# Reading an antibody interface with HPr serine kinase, side chain by side chain

The target is the N-terminal region of a bacterial HPr serine kinase: MNLKEICEVIGAKVVCGEKLLGTEIEFAFSSDLMSDVLTVQCDNLLLITGLTNLQAIRTAEMSDIPCVLFVRNKPITDEMIELAEESDIVVLQSTRSLFFVTGELYKVGLKPVY

The starting binder is an antibody Fv, with heavy and light variable domains: VH: QVQLQESGPGLVKPSETLSLTCTVSGFPVGNNDWHWVRQAPGKGLEWLGVIEYTEETHYNTPFTSRLTISVDTSKNQFSLKLSSVTAADTAVYYCARSFTKSFDHWGQGTLVTVSS VL: EIVLTQSPDFQSVTPKEKVTITCRASQSVHLVLHWYQQKPDQSPKLLIKHASFLHSGIPSRFSGSGSGTDFTLTINSLEAEDAATYYCQQGLVYPWTFGQGTKLEIK

Computed backbone of the complex, before any changes:
């Protein structure tokens, strides 16, 4: 399932990286704890988080995560967008909760890491 | 280019074990979900079961005691064994990959006839 | 087990007409419903995934809609090559199931 299709399934907004929406996603990881995210080695991963800050984008960069989805409609700063664009990271935003987004994507077949 | 090819005996005697192999090319067999689906002559599609990327298996209810699906990563293959066959098991057997719960790749199918 | 009931079982159609096929699930499958085309002596081919997403390489005359229990496959301008049997499939709950099929023939 590519990122464009994922956005349509859950009603997410594209904040940046629109040219990369053809990226295929196979796995998802939902966490607000970036130290756990750093231990994950998985290709084609979607990070789903309520931790809406620069650290989440830096963690995605360090772990080669192609996309971060921020939940609960928290504001995304220009600094976060600039770093994401520099690193070719797609940033998505949802108004829904972490559990809703995770559950809907699990139902349509994104795989857990563990 | 991904290709799936079924192989095995086209004729199996009643009460014996039907054994098929699906050879996968263009994809590693690991980290994928692999299915068997069959179609009796003139009938619809019937899902038999899956071996998931974790190697966990799920079988359709009528087959839980007779069906085994396994993977061989060294040969890039997965297989089906169906024990105690009857004439009702005569069908075209397809191997398939699922991605996000749909079947995006199919083998060409192989007819297996159960007859004395 | 989730039963998928297609309608109609059979339809004879004229080229360039609009064709509609329905699939009804015995309980909600959310969006996890897919459509396949099978021509005689061929394996099935994925057309539509997750109710409405067109699979790569499939002509745009094919479209899908629905959610929950009621789903529709539409062919907006039938081509002669579209004569085939069409199946819906749910992947939400094991065992995965198929509809009984809808055969389209050309008049």
């Amino acid at each position: 399932m590519n990122l464009k299709e994922i956005c349509e399934v859950i009603g997410a907004k594209v904040v940046c990286g629109e040219k990369l929406l053809g990226t295929e996603i196979e796995f998802a990881f939902s966490s607000d704890l970036m130290s756990d995210v750093l231990t994950v080695q998985c290709d084609n991963l979607l990070l789903i988080t309520g931790l809406t800050n620069l650290q989440a984008i830096r963690t995605a960069e360090m772990s080669d995560i192609p996309c971060v989805l921020f939940v609960r409609n928290k504001p995304i700063t220009d600094e976060m967008i600039e770093l994401a664009e520099e690193s070719d990271i797609v940033v998505l935003q949802s108004t829904r909760s972490l559990f809703f987004v995770t559950g809907e994507l699990y139902k349509v077949g994104l795989k857990p890491v563990y | 280019q991904v290709q799936l090819q079924e192989s095995g005996p086209g004729l199996v005697k009643p009460s014996e074990t039907l054994s098929l192999t699906c050879t996968v090319s263009g994809f590693p067999v690991g980290n994928n979900d692999w299915h068997w689906v069959r179609q009796a002559p003139g009938k619809g599609l019937e899902w038999l079961g899956v071996i998931e990327y974790t190697e966990e298996t799920h079988y359709n209810t009528p087959f839980t005691s007779r069906l085994t699906i396994s993977v061989d990563t060294s040969k890039n293959q997965f297989s089906l064994k169906l024990s105690s066959v009857t004439a009702a098991d005569t069908a075209v057997y397809y191997c398939a990959r699922s991605f996000t719960k749909s079947f995006d790749h199919w083998g060409q199918g192989t007819l297996v006839t159960v007859s004395s | 087990e989730i039963v998928l009931t297609q309608s109609p079982d059979f339809q004879s159609v004229t080229p360039k007409e609009k064709v509609t096929i329905t699939c009804r699930a015995s309980q909600s499958v959310h969006l996890v419903l897919h459509w396949y085309q099978q021509k005689p002596d061929q394996s099935p081919k994925l057309l539509i995934k997750h109710a409405s997403f067109l699979h790569s390489g499939i002509p745009s005359r094919f479209s899908g809609s629905g959610s929950g229990t009621d789903f529709t496959l539409t062919i907006n301008s039938l081509e002669a090559e579209d004569a085939a049997t069409y199946y819906c499939q749910q992947g939400l709950v094991y065992p995965w199931t198929f509809g009984q099929g809808t055969k389209l023939e050309i008049k």

The site combines helical residues (E5, E8, V9, E104, K107 and V108), the strand residue F27, and loop residues (M1, E24 to E26, and G109 to P112). It offers a mixture of charged side chains, hydrophobic patches and exposed backbone.

Binder residues carry H: for the heavy chain or L: for the light chain, and target residues have no prefix. Numbering runs sequentially along each chain. All structures and binding effects here are computed predictions, with no experimental measurement behind them. Each candidate is built from and compared with the working design, the best one so far.

## 1. L:H50Y

Problem: Does L:H50Y make this binder stickier to the target?

Solution: No, it is predicted to be far less sticky. L:H50, in CDR-L2, rests against M1 and V108. With tyrosine there, the binder cannot be placed reliably on the target. The larger ring may not fit, though there are no new contacts to confirm that. The starting design stays.

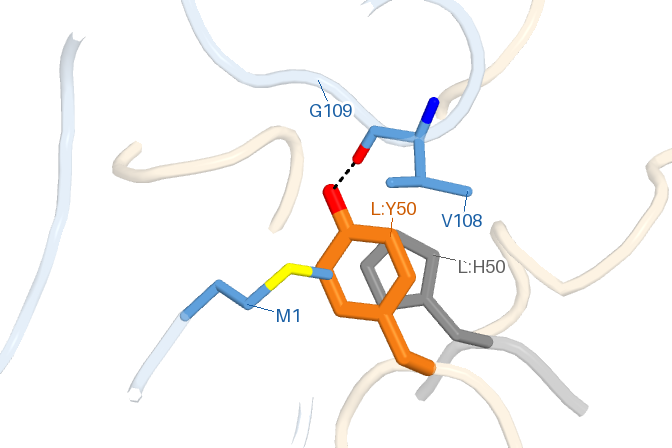
L:H50Y beside M1, V108 and G109, with the old side chain in gray, the new one in orange and target residues in blue. Here and below, any dashes link polar atoms that lie close in one sampled model; the text counts only contacts that most of the models share.

## 2. H:F99Y

Problem: Would H:F99Y strengthen how the binder grips the target?

Solution: Yes, it strengthens predicted binding. In CDR-H3, phenylalanine lies against E26. Tyrosine keeps that contact and adds hydrogen bonds to E24 and the backbone of M1 and I25. Its hydroxyl seems to reach polar partners that a bare ring cannot use. This becomes the working design.

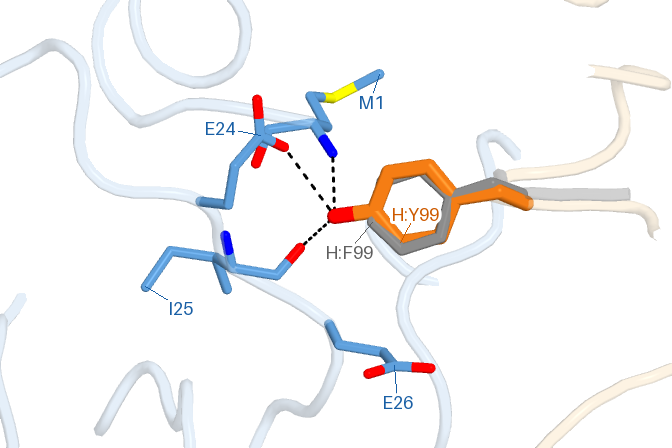
H:F99Y with target residues M1, E24, I25 and E26.

## 3. H:Y53H

Problem: Does H:Y53H make the binder bind the target better?

Solution: No, it is predicted to bind worse. H:Y53, in CDR-H2, touches F27 and K111 and hydrogen-bonds to the backbone of P112. Histidine retains only the K111 contact, probably because its smaller ring cannot span the patch. Tyrosine stays.

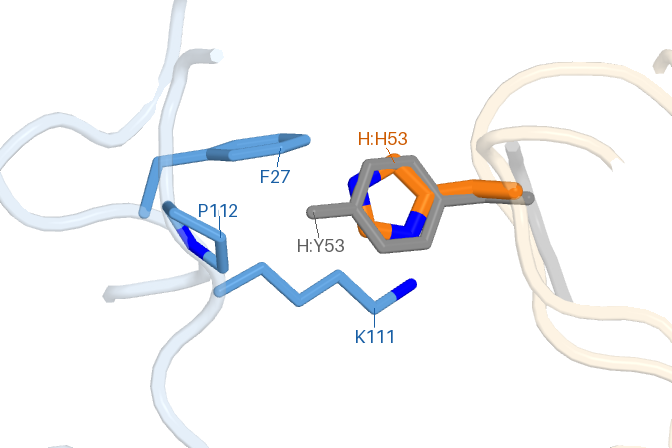
H:Y53H with target residues F27, K111 and P112.

## 4. H:N31D and H:Y99F

Problem: Is the candidate with H:N31D and H:Y99F going to bind worse?

Solution: Yes, computed binding is worse. Position H:31, in CDR-H1, only grazes E26 and K111 as either asparagine or aspartate. H:F99 still meets E26 but gives up the hydrogen bonds to M1, E24 and I25. That loss is the likely cause, given candidate 2, although the aspartate's effect is not isolated. Neither substitution is kept.

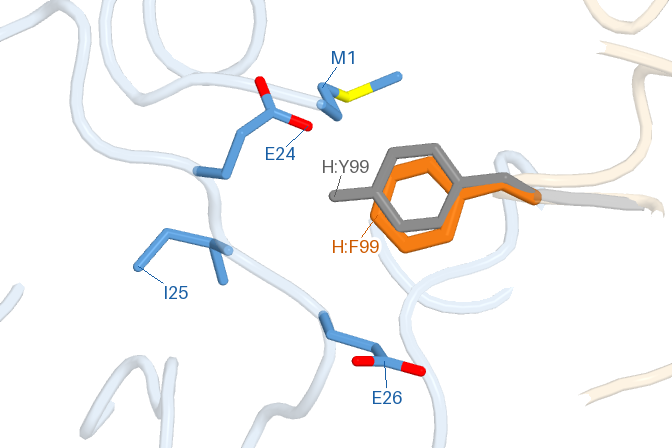
H:Y99F with target residues M1, E24, I25 and E26.

## 5. L:V32I and L:H50A

Problem: How do L:V32I and L:H50A alter the way the binder recognises the target?

Solution: Predicted recognition worsens sharply. Beforehand, L:V32 in CDR-L1 skims K107 and V108, while L:H50 sits against M1 and V108. The candidate has no dependable bound structure. Alanine may leave a gap where the ring was, but the two effects cannot be separated, and both substitutions are dropped.

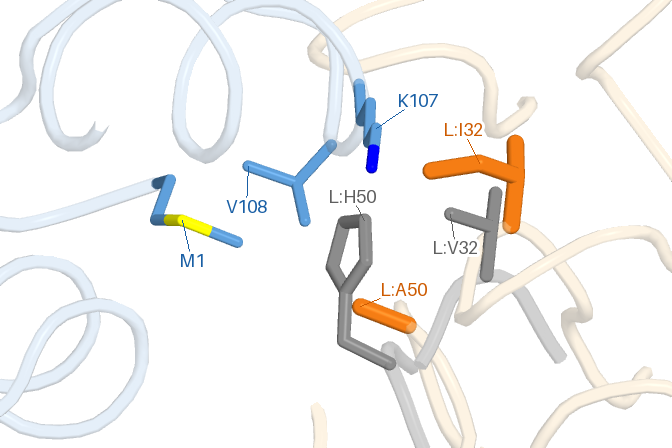
L:V32I and L:H50A with target residues M1, K107 and V108.

## 6. H:T100V

Problem: Suppose we are deciding whether to order H:T100V. Does it bind better or worse than the working design?

Solution: Better; modelled binding improves. Threonine at this CDR-H3 position contacts M1, whereas valine contacts both M1 and G109. Exchanging a hydroxyl for a methyl preserves the branched shape and plausibly suits the greasy methionine. H:V100 joins the working design.

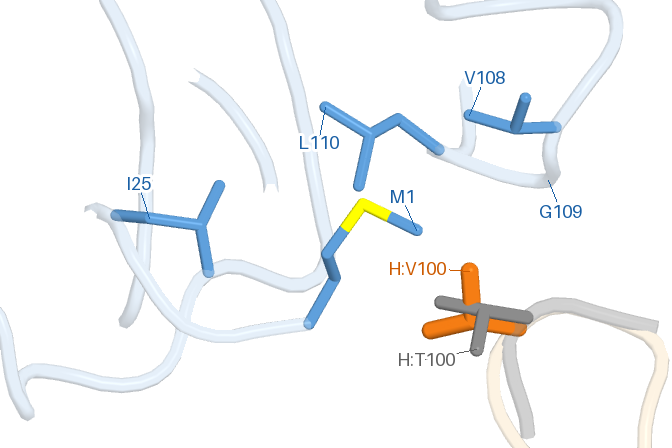
H:T100V with target residues M1, I25, V108, G109 and L110.

## 7. H:Y99L and H:V100L

Problem: Do H:Y99L and H:V100L make the binder stickier?

Solution: No, it is expected to be much less sticky. H:Y99 hydrogen-bonds to E24 and the M1 backbone and leans on E26, while H:V100 meets M1 and G109. With the leucines, no trustworthy complex emerges. Losing the hydroxyl and enlarging its neighbour could both contribute. Neither substitution carries forward.

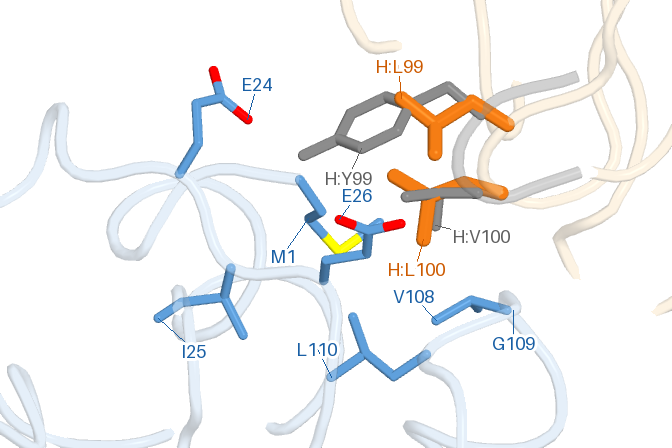
H:Y99L and H:V100L amid target residues including M1, E24, E26 and G109.

## 8. H:D33W

Problem: Would H:D33W strengthen the binder's grip?

Solution: No, it greatly weakens the predicted grip. H:D33, in CDR-H1, forms a salt bridge with K111. Tryptophan removes the negative charge and adds a bulky ring, either of which could explain why the binder's placement becomes uncertain. Aspartate stays.

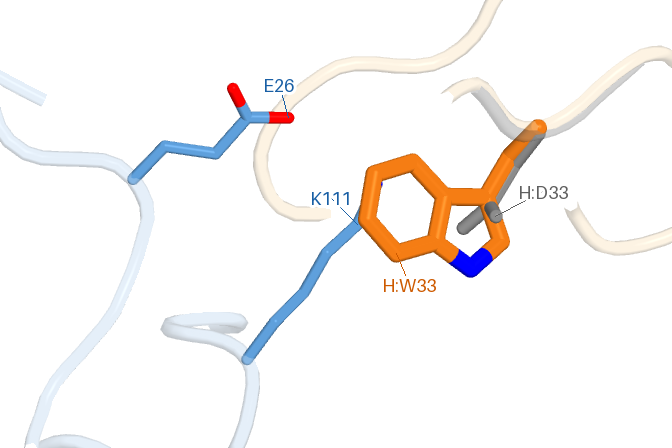
H:D33W laid onto the working design's pose, near target residues E26 and K111.

## 9. H:K101F

Problem: A quick question: does H:K101F make the binder bind better?

Solution: No, it binds far worse in the prediction. H:K101, in CDR-H3, lies along V108 and G109, where a target helix ends. The candidate cannot be positioned with confidence. A flexible lysine may follow this surface in a way that a rigid ring cannot. The working design keeps lysine.

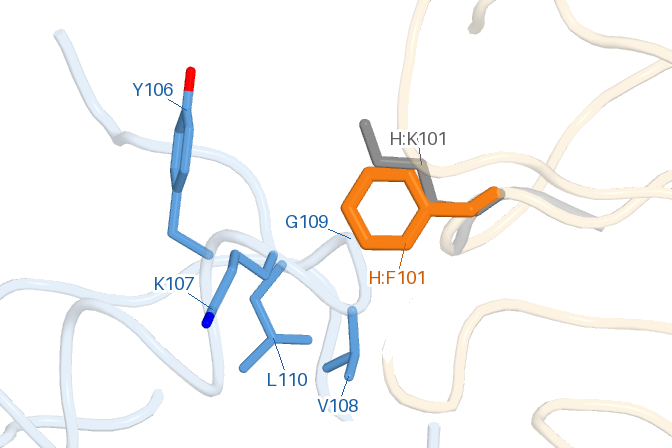
H:K101F laid onto the working design's pose, near target residues Y106 to L110.

## 10. H:Y99L and L:F53L

Problem: Is the candidate with H:Y99L and L:F53L going to bind worse?

Solution: Yes, it is predicted to bind far worse. The substitutions remove the tyrosine that bonds to M1 and E24, along with the CDR-L2 ring that covers E5, E8 and V9. No reliable bound arrangement remains to show which loss matters more. Both aromatic residues stay.

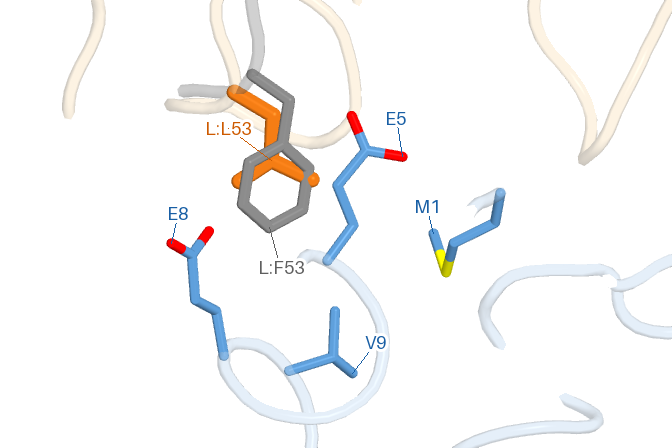
L:F53L with target residues M1, E5, E8 and V9.

## 11. H:N31K and L:L92F

Problem: How do H:N31K and L:L92F alter recognition of the target?

Solution: Predicted recognition improves. In CDR-L3, L:L92 hardly reaches K107, whereas phenylalanine settles against it. H:N31 brushes E26 and K111, and its lysine replacement makes no lasting contact. Elsewhere, H:Y53 picks up contact with F27 and H:K101 loses contact with V108.

A ring lying along the hydrocarbon stem of K107 is a plausible explanation, but added positive charge near an acidic target could also help. Neither substitution is tested alone, and both enter the working design.

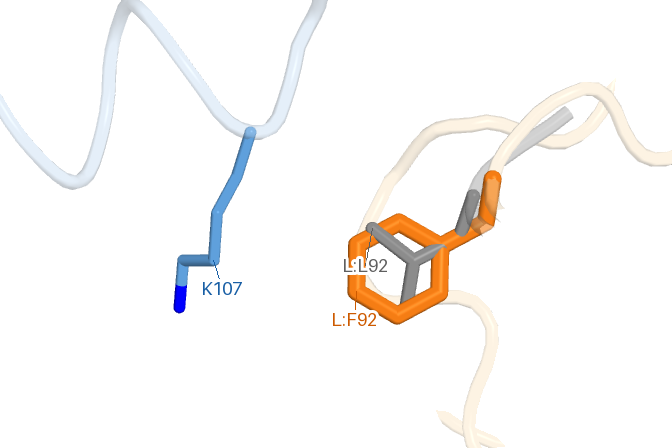
L:L92F with target residue K107.

## 12. L:F53G

Problem: If we order L:F53G, should we expect better or worse binding than from the working design?

Solution: Much worse; computed binding drops steeply. L:F53 spreads across E5, E8 and V9 on a target helix. Glycine has no side chain and makes only glancing contact with E5, so the lost packing probably accounts for the drop. Phenylalanine stays.

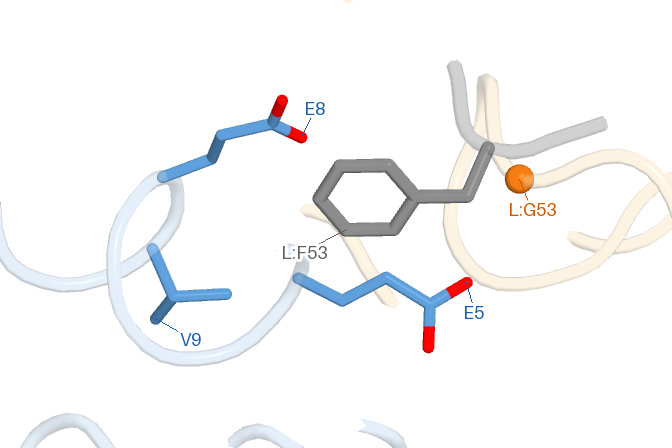
L:F53G with target residues E5, E8 and V9.

## 13. L:K49H

Problem: Does L:K49H make the binder stickier?

Solution: No, it is predicted to be about equally sticky. This framework lysine forms a salt bridge with E5, and histidine replaces it with a hydrogen bond to the same residue. Either kind of polar partner appears adequate. With no clear gain, the working design is unchanged.

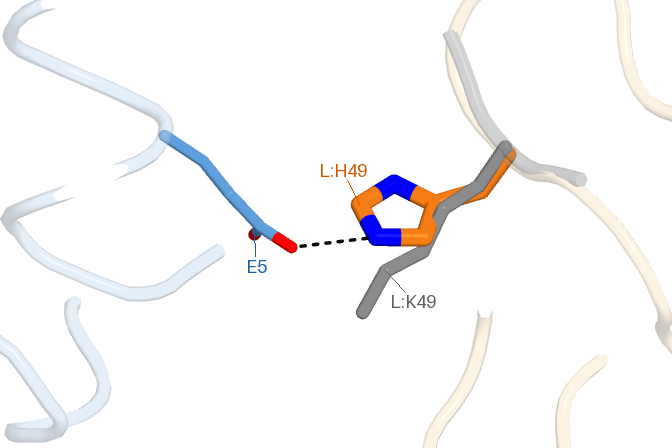
L:K49H with target residue E5.

## 14. H:Y99R and L:V32I

Problem: Would H:Y99R and L:V32I strengthen the grip?

Solution: No, the modelled grip is far weaker. Arginine stays against E26 and forms a salt bridge with it, but loses tyrosine's hydrogen bonds to M1 and E24. L:I32 rests more firmly on V108 than valine does, and H:K101 also gains contact there. Meanwhile, H:V100 loses G109, and L:H30 loses its hydrogen bond to E104 and its contact with K107. The new interactions apparently cannot repay these losses, and the pair is set aside.

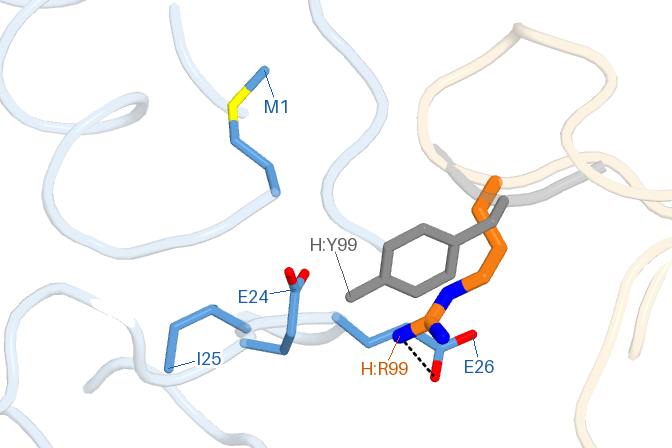
H:Y99R with target residues M1, E24, I25 and E26.

## 15. L:F53Y

Problem: Does L:F53Y make the binder bind better?

Solution: No, predicted binding goes down. Tyrosine keeps contact with E5 and hydrogen-bonds to E8, but gives up phenylalanine's close fit against E8 and V9. This is the same chemical change as in candidate 2, yet here the hydroxyl seems to cost more in packing than its bond returns. L:F53 stays.

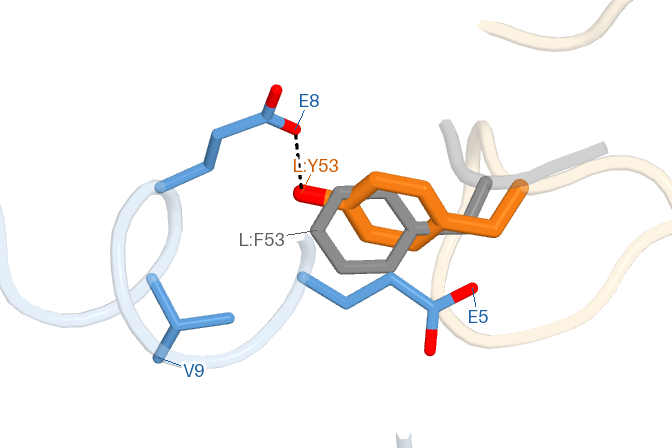
L:F53Y with target residues E5, E8 and V9.

## 16. H:Y99L

Problem: Is H:Y99L on its own going to bind worse?

Solution: Yes, far worse by prediction. Leucine still touches E26 but cannot supply the hydrogen bonds to M1 and E24, and a new contact between H:V100 and L110 does not rescue it. This substitution alone could therefore explain candidates 7 and 10, leaving the effects of H:V100L and L:F53L unresolved. Tyrosine is retained.

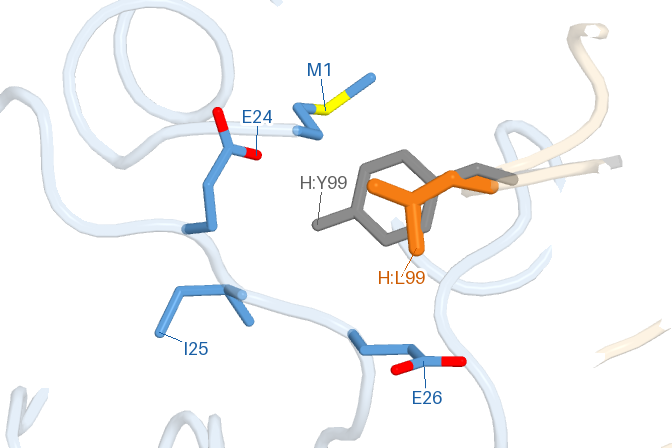
H:Y99L with target residues M1, E24, I25 and E26.

## 17. H:Y99N

Problem: How does H:Y99N alter recognition?

Solution: Computed recognition worsens greatly. Asparagine only skims M1 and E26 and reproduces none of tyrosine's hydrogen bonds. H:V100 gains contact with L110, while L:L31 loses contact with V9. A polar group seems to be of little use here without the ring's reach. The working design stands.

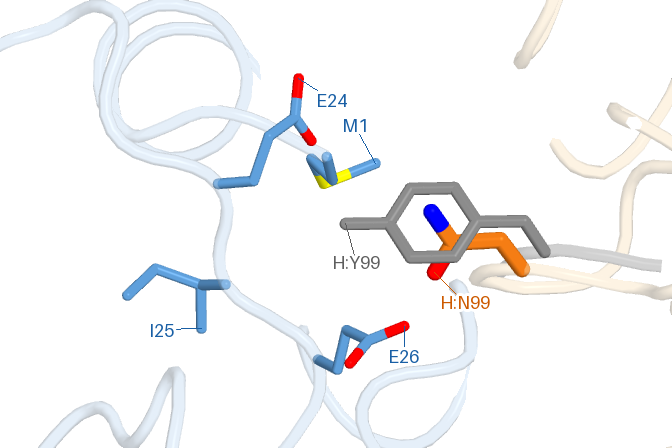
H:Y99N with target residues M1, E24, I25 and E26.

## 18. L:H50F

Problem: We are weighing an order for L:H50F. Does it bind better or worse than the working design?

Solution: Much worse; predicted binding falls heavily. Phenylalanine preserves the contacts with M1 and V108 but loses histidine's hydrogen bond to the V108 backbone. H:K101 gains contact with V108, which is not enough. Together with the tyrosine and alanine candidates, this suggests that the position needs a compact ring able to hydrogen-bond. Histidine stays.

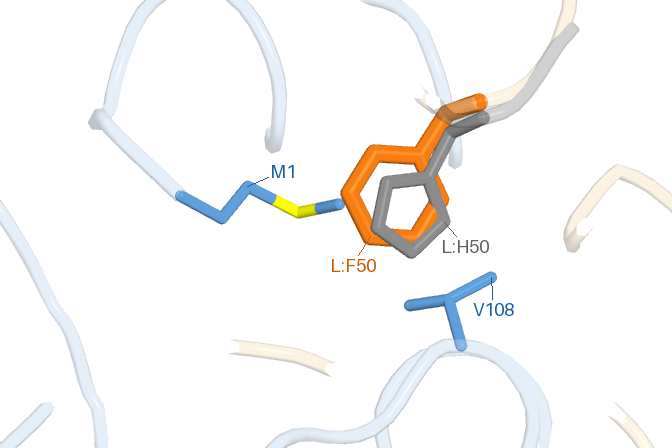
L:H50F with target residues M1 and V108.

## The resulting design

Candidate 11 is the best overall, carrying H:N31K, H:F99Y, H:T100V and L:L92F. It is predicted to bind far better than the start, and its interface is modelled with confidence.

Its sequence is: VH: QVQLQESGPGLVKPSETLSLTCTVSGFPVGKNDWHWVRQAPGKGLEWLGVIEYTEETHYNTPFTSRLTISVDTSKNQFSLKLSSVTAADTAVYYCARSYVKSFDHWGQGTLVTVSS VL: EIVLTQSPDFQSVTPKEKVTITCRASQSVHLVLHWYQQKPDQSPKLLIKHASFLHSGIPSRFSGSGSGTDFTLTINSLEAEDAATYYCQQGFVYPWTFGQGTKLEIK

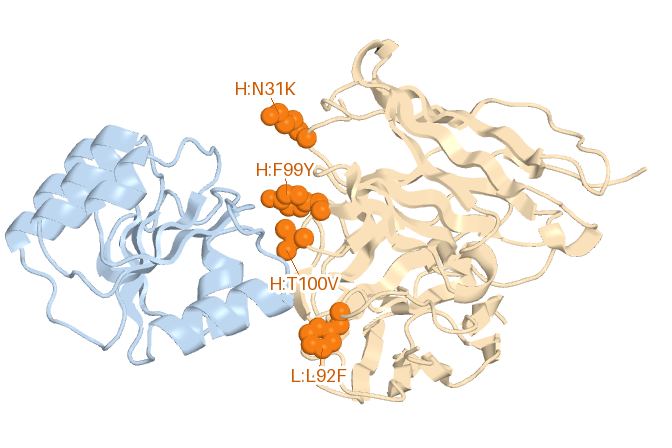
The whole final complex, with the target in pale blue, the binder in pale orange and side chains that differ from the start as orange spheres.

## What this target wants from a binder

On the heavy chain, the predictions favor tyrosine at H:99, lying against E26 while hydrogen-bonding to E24 and the M1 backbone. Beside it, they favor a small hydrophobic valine at H:100 for M1 and G109, and lysine over phenylalanine at H:101. K111 is served by an acidic H:D33 and by H:Y53, which also reaches F27.

On the light chain, they favor histidine at L:50 for M1 and V108, and phenylalanine at L:53 across E5, E8 and V9. E5 accepts either lysine or histidine at L:49. L:F92, against K107, is favored together with H:K31. L:H30 and L:L31 also contact the target, but their preferences are untested.

The predictions argue against bulky aromatics at H:33 and H:101, larger rings at L:50, a shorter ring at H:53, and trading away either reach or hydrogen bonding at H:99. At L:53, they disfavor both removing the ring and adding a hydroxyl. Across this site, they favor a new polar bond when the existing packing survives alongside it.